The target is a DUF982 domain-containing protein from Alphaproteobacteria: MLKNALRPRDTGAATEKQLALQFLLDAWEEAAYEGVDRDCIATAAIFAALSELISTYGEEPVAVMCQRLPERVRGGEFSLISTRQ

The starting design is a 67-residue minibinder: SSEEVAALAKLKAATRILMGKVLKKIQANPEVSEEQKKKAKETYDRIMKSMEKTYAKAVKKSEEEKS

The predicted pose of the binder on its target:
């Protein structure tokens, strides 16, 4: 049983993760507004996320975690509209 | 290759801008604890160190290909 692994924190502690996400989204829109290419922003966000995951878990566990990403991408999980051909 | 170096330079600059803005917003928020601000700075430094390492590797490889 996953004791408390998915439990929301109390109101004070949960806000730091929610604030971190809001800060990322705000910074993304600001960078785009300043003219940074959106695909470069997305690639930078991926690089940063992987670097942090690797810092926490190591390269091999992160690679294992990523094994299902190709099928999720091809399955359209992240697509809002059908992919162009 | 010079194309790889140029692409990584662009990615490095974008990463610095994006993550720098995230860090600045965290540091400016009084509701964020000093411990979390410190962790955010450490995270920023780690990400940029990794990017610099990747970029430097590409530059060195490009210079060796010219010799």
């Amino acid at each position: 049983m996953l004791k408390n692994a998915l439990r929301p924190r109390d109101t004070g502690a949960a806000t730091e993760k929610q604030l971190a996400l809001q800060f990322l989204l705000d910074a993304w829109e600001e960078a785009a507004y300043e003219g940074v290419d959106r695909d470069c922003i997305a690639t930078a966000a991926i690089f940063a996320a992987l670097s942090e995951l690797i810092s926490t878990y190591g390269e091999e566990p992160v690679a294992v975690m990523c094994q299902r990403l190709p099928e999720r991408v091809r399955g359209g999980e992240f697509s809002l509209i059908s992919t162009r051909q | 290759s010079s194309e790889e170096v140029a692409a990584l330079a662009k990615l490095k600059a974008a990463t610095r801008i994006l993550m720098g803005k995230v860090l600045k917003k965290i540091q400016a928020n009084p509701e964020v604890s000093e411990e979390q601000k410190k962790k955010a700075k450490e995270t920023y430094d780690r990400i940029m160190k990794s990017m610099e390492k990747t970029y430097a590797k590409a530059v060195k490889k490009s210079e060796e290909e010219k010799s």

The site is a mostly helical, largely nonpolar surface with several acidic residues. The binder's first helix runs from target Cys40 and Ala44 past Ala27 to Phe23, pairing lysines with target Glu30, Glu34 and Asp37. Its second helix lies against target Phe47, Ala48 and Glu52. All structures and outcomes here are computed predictions, with no measurements behind them.

## Trial 1: Thr43→Ser

Binder Thr43, in the second helix, rests against target Glu52. If it becomes serine, binding is likely to be much better. Ser43 hydrogen-bonds to that glutamate and touches target Met1. Shedding a methyl group probably eases a tight fit, and the substitution is carried forward.

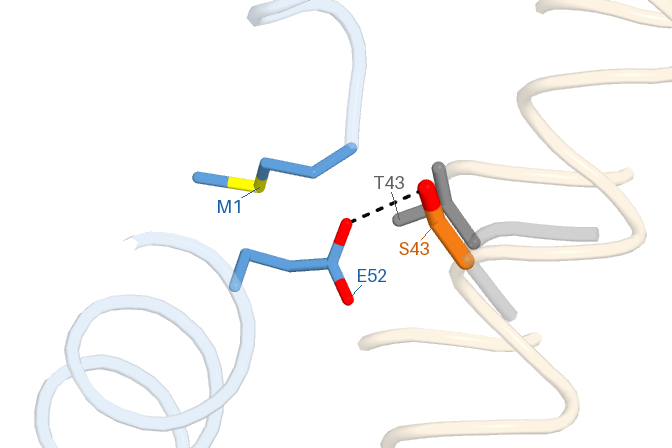
Thr43→Ser beside target Met1 and Glu52, with the old side chain gray, the new one orange and target residues blue. Here and below, any dashes link polar atoms that lie close in one sampled model; the text goes by what most predictions agree on, which may be fewer bonds.

## Trial 2: Asn29→Phe

Asn29, in the binder's loop, touches target Phe23. The phenylalanine variant is likely tighter than the running best, and replaces it. The ring keeps that contact and also reaches target Leu19, plausibly burying more nonpolar surface.

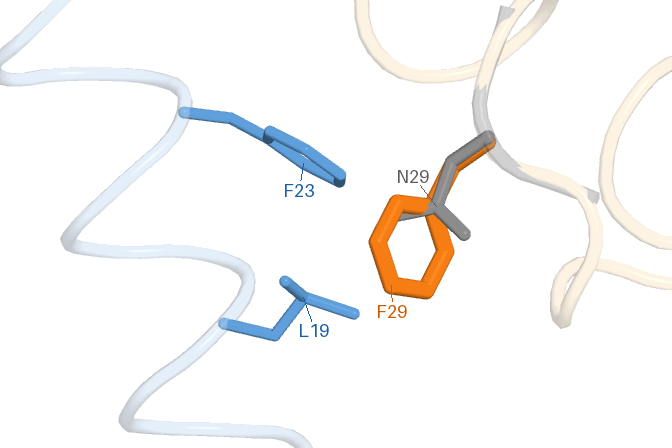
Asn29→Phe with target Leu19 and Phe23.

## Trial 3: Val22→Trp + Ile26→Tyr

In the binder's first helix, Val22 meets target Leu24 and Ile26 meets target Phe23. The prediction for this pair is a large setback. Both contacts survive, and binder Trp22 and Val32 also reach target Phe23, but binder Lys25 loses target Ala27. Either bulky ring may be nudging the helix out of place.

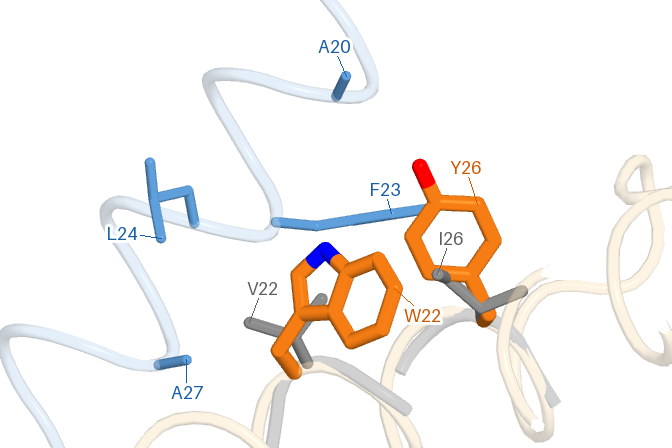
Val22→Trp + Ile26→Tyr with target Phe23, Leu24 and Ala27.

## Trial 4: Leu18→Ile

Binder Leu18, in the first helix, nestles among target Ala27, Trp28, Ile41 and Ala45. With isoleucine here, binding is expected to be much poorer. Only the first two contacts remain, and binder Ile17 loses target Ala31. The isomers are equal in size, so branching next to the backbone probably gives the wrong shape.

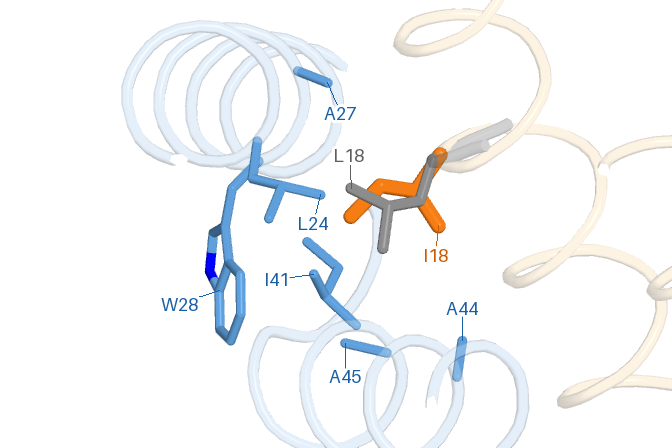
Leu18→Ile among target Ala27, Trp28, Ile41 and Ala45.

## Trial 5: Ile47→Trp

Binder Ile47, in the second helix, lies against target Ala48 and Glu52. The tryptophan variant is likely far looser than the running best. No reliable bound structure emerges, so the idea that the indole is too large to fit remains an inference.

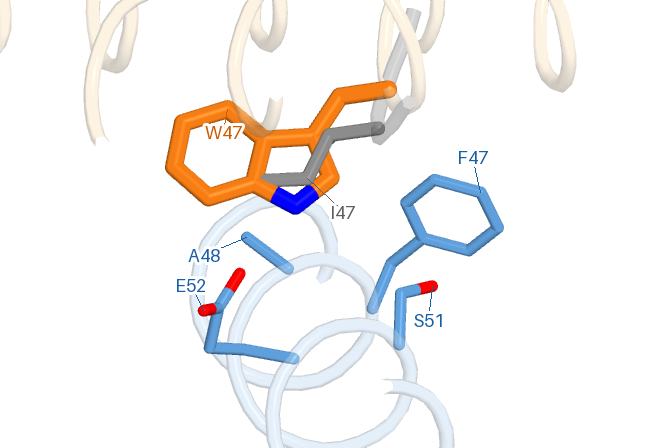
Ile47→Trp near target Phe47, Ala48, Ser51 and Glu52.

## Trial 6: Phe29→Ser + Ser50→Thr

Binder Phe29 covers target Leu19 and Phe23, while Ser50, in the second helix, touches target Phe47. Together the substitutions are a predicted improvement, and both are kept. Ser29 retains only target Phe23, which binder Val32 now touches too. Thr50 keeps its contact and adds a hydrogen bond to target Ser51. That bond may help, but neither substitution can be credited alone.

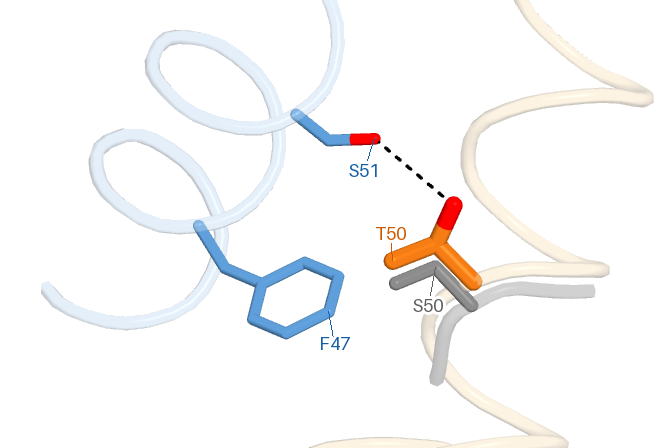
Ser50→Thr with target Phe47 and Ser51.

## Trial 7: Leu11→Ala + Leu18→Met

Binder Leu11, in the first helix, sits on target Thr43 and Ala44, and binder Leu18 fills the pocket by target Trp28. If both are replaced, binding is likely to be much poorer. The complex cannot be modelled with confidence. Alanine's short reach, methionine's flexibility or both could undermine the helix's hydrophobic anchoring.

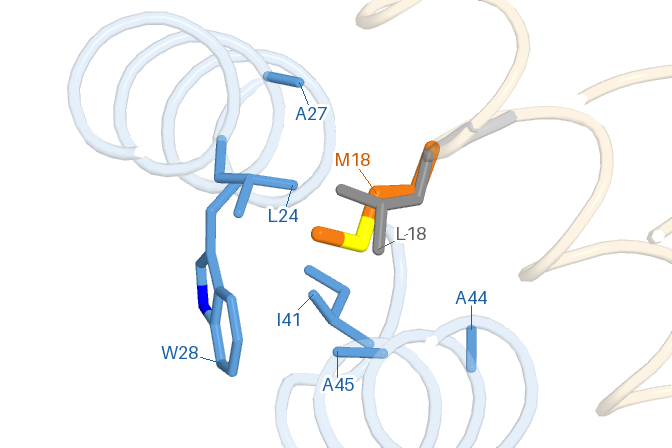
Leu18→Met among target Ala27, Trp28, Ile41 and Ala45.

## Trial 8: Lys10→Pro

In the running best, Lys10 of the first helix contacts only target Cys40. The proline variant likely binds on par with it, and is not adopted. Pro10 just grazes the cysteine. Proline usually disrupts helices, so this tolerance suggests that the position contributes little.

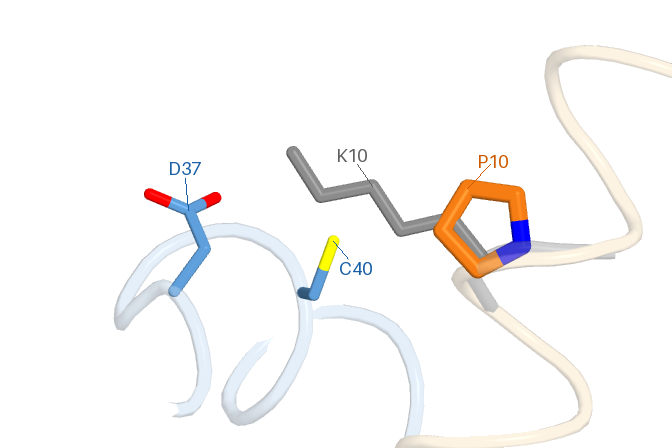
Lys10→Pro near target Asp37 and Cys40.

## Trial 9: Leu18→Val

Binder Leu18 spans target Ala27, Trp28, Ile41 and Ala45. Valine is a predicted setback. It touches only target Ile41 and seems too short to fill the pocket. The contacts do not explain why it costs less than isoleucine.

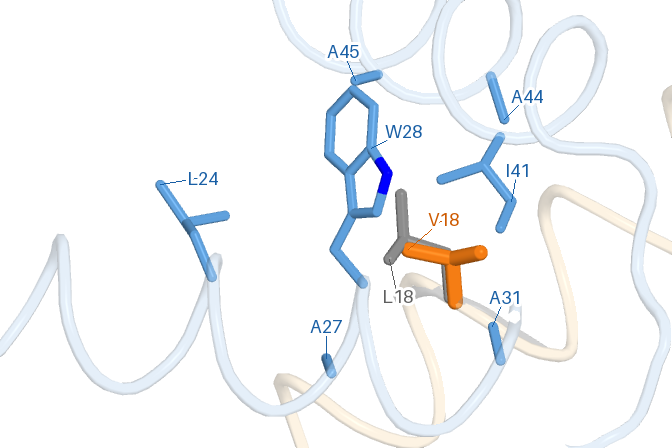
Leu18→Val among target Ala27, Trp28, Ile41 and Ala45.

## Trial 10: Lys25→Tyr + Glu31→Phe

Binder Lys25, in the first helix, lies along target Phe23, Asp26 and Ala27 and forms a salt bridge with target Glu30. Glu31, in the binder's loop, brushes target Leu19. With both substitutions, binding is expected to be much poorer. Tyr25 preserves the packing but trades the salt bridge for a hydrogen bond, while Phe31 still makes only glancing contact. The lost charge pair is a plausible cause, though the two changes are not separated.

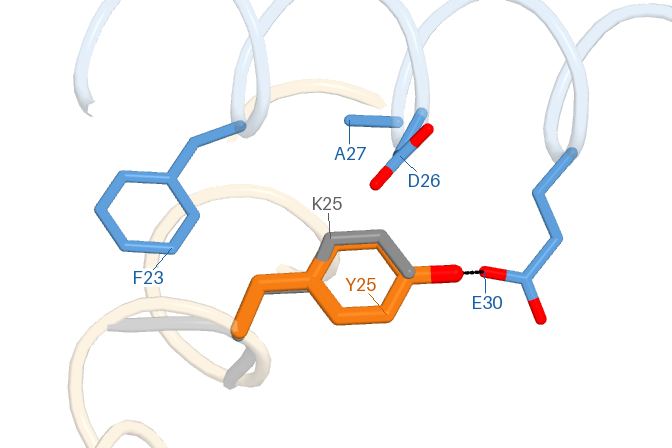
Lys25→Tyr with target Phe23, Asp26, Ala27 and Glu30.

## Trial 11: Thr50→Leu

Binder Thr50 touches target Phe47 and hydrogen-bonds to target Ser51. The leucine variant is likely looser than the running best. It keeps the ring contact but loses the bond. Elsewhere, binder Arg46 gains packing against target Ser55, as does binder Ile47 against target Phe47. A small hydroxyl-bearing residue seems worth more here than extra packing.

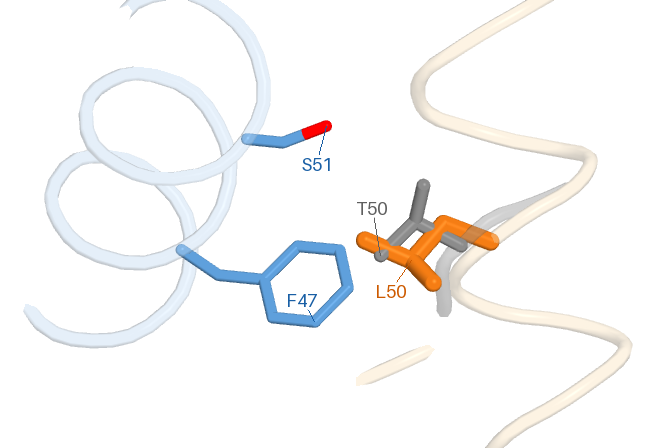
Thr50→Leu with target Phe47 and Ser51.

## Trial 12: Ser43→Ala

Binder Ser43 now hydrogen-bonds to target Glu52 and the backbone of target Met1. Alanine is predicted to be a neutral change, so serine stays. Ala43 makes neither bond and only skims the glutamate. This suggests that serine's advantage over threonine comes mainly from its size.

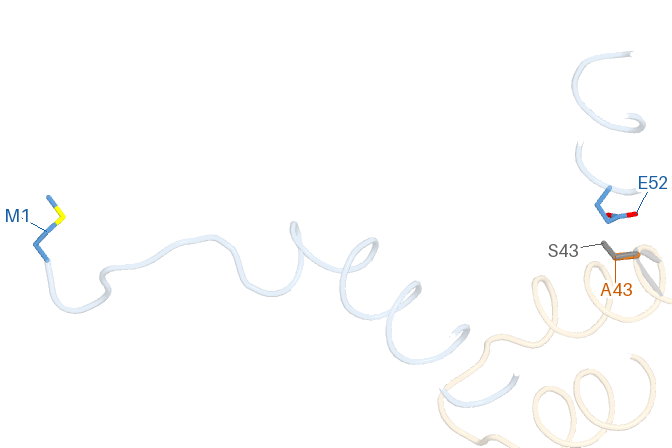
Ser43→Ala beside target Met1 and Glu52.

## Trial 13: Ser43→Tyr

The same binder serine, bonded to target Met1 and Glu52, gives way to tyrosine. With this change, binding is likely to be much poorer. Tyr43 leans on the glutamate without either hydrogen bond. Binder Arg46 also loses its salt bridge to target Glu52, and binder Thr50 its bond to target Ser51, as though the ring were displacing the second helix.

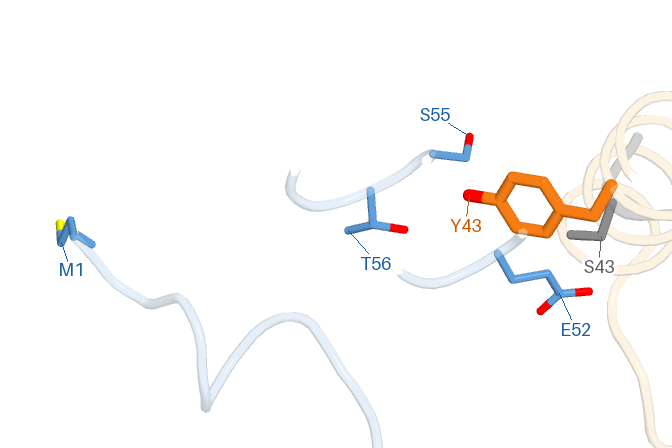
Ser43→Tyr with target Met1, Glu52, Ser55 and Thr56.

## Trial 14: Leu11→Arg

Binder Leu11 covers target Thr43 and Ala44. The arginine variant is likely looser than the running best. Arg11 retains only the threonine contact, and its charged tip is presumably a poor match for a patch of methyl groups.

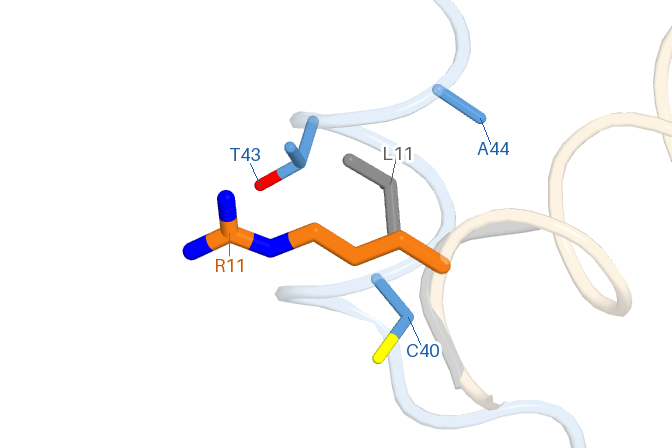
Leu11→Arg near target Cys40, Thr43 and Ala44.

## Trial 15: Lys10→Asn + Ile47→Leu

Binder Lys10 touches target Cys40, and binder Ile47 meets target Ala48 and Glu52. The pair amounts to a large predicted setback. Asn10 has no lasting contact, Leu47 exchanges target Glu52 for Phe47, and binder Thr50 loses its hydrogen bond. Since position 10 tolerates proline, Leu47 is the likelier cause, but it is not tested alone.

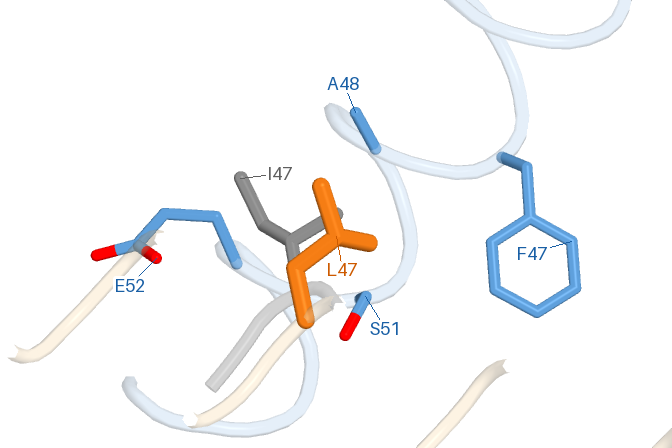
Ile47→Leu with target Phe47, Ala48, Ser51 and Glu52.

## Trial 16: Met19→Val + Lys25→Ile

In the binder's first helix, Met19 touches target Ala48, while Lys25 lies across target Phe23, Asp26 and Ala27 and pairs with Glu30. If both change, binding is expected to be much poorer. The binder's placement becomes uncertain, leaving no contacts to interpret. Isoleucine cannot form the salt bridge, and two more β-branched residues may also destabilize the helix.

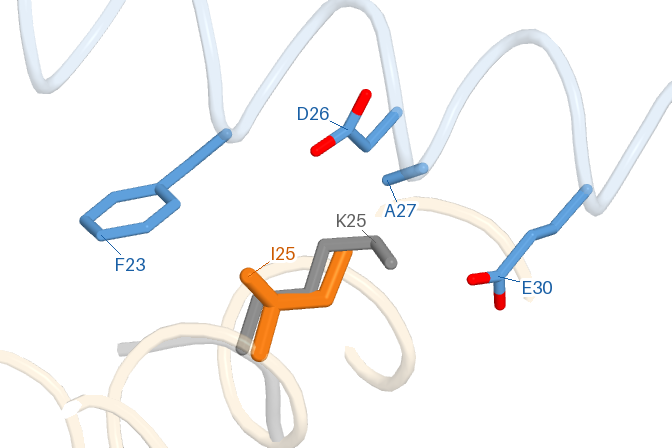
Lys25→Ile near target Phe23, Asp26, Ala27 and Glu30.

## Trial 17: Ala14→Ile

Binder Ala14, in the first helix, sits against target Cys40. The isoleucine variant is likely far looser than the running best. It yields no dependable model of the complex, but the helices may simply lie too close here for a bulky side chain.

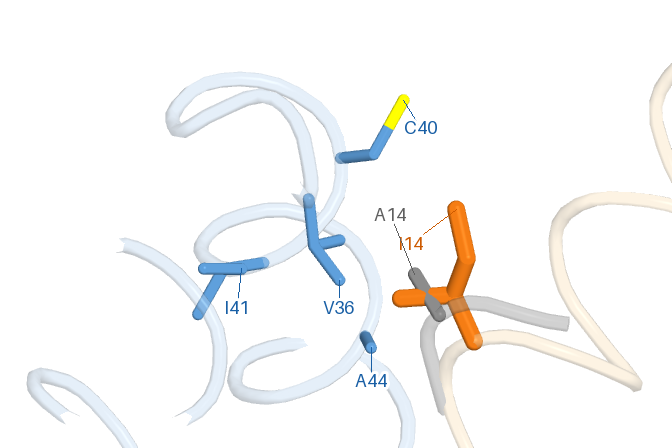
Ala14→Ile near target Val36, Cys40, Ile41 and Ala44.

## Trial 18: Ala40→Phe

Binder Ala40, in the second helix, touches target Met1. The prediction for phenylalanine is a neutral change, and alanine stays. Phe40 makes no consistent contact with the target, so its ring probably points away from the interface.

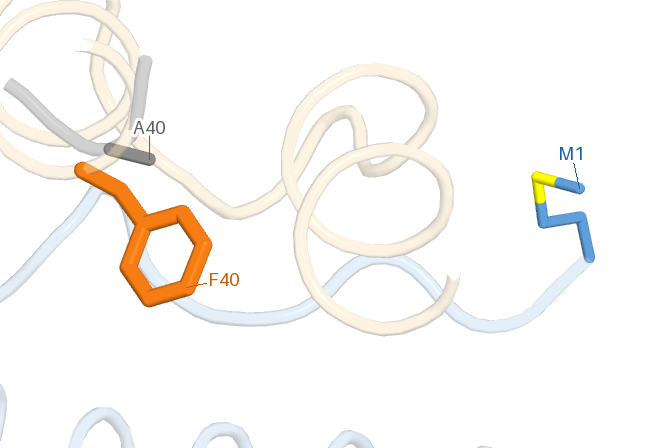
Ala40→Phe near target Met1.

## What this target wants

The overall best comes from trial 6. It differs from the start by Asn29→Ser + Thr43→Ser + Ser50→Thr and is predicted to bind far better, with a confidently modelled interface.

Its sequence is: SSEEVAALAKLKAATRILMGKVLKKIQASPEVSEEQKKKAKESYDRIMKTMEKTYAKAVKKSEEEKS

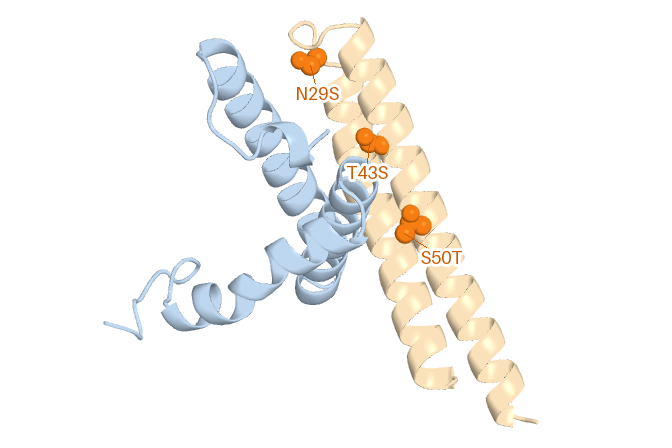
The final complex, with the target pale blue, the binder pale orange and the side chains that differ from the start as orange spheres.

On the binder's first helix, the predictions favor closely fitted nonpolar side chains: Leu18 in the pocket by target Trp28 and Ile41, Leu11 over target Ala44, and little Ala14 against target Cys40. Binder Lys21 and Lys25 supply positive charge opposite the target's glutamates, although the first is never varied and the second changes only in paired substitutions.

On the second helix, they favor serine or alanine at position 43, isoleucine at 47, and threonine at 50 within hydrogen-bonding reach of target Ser51. Binder positions 10 and 40 look more forgiving. At loop position 29, phenylalanine improves on asparagine, yet serine serves when combined with Thr50.

The predictions argue against β-branching at binder position 18, arginine at 11, leucine at 50, paired large aromatics at 22 and 26, and extra bulk at 14, 43 or 47. Along both helices, they favor matching the target's shape over adding hydrophobic mass.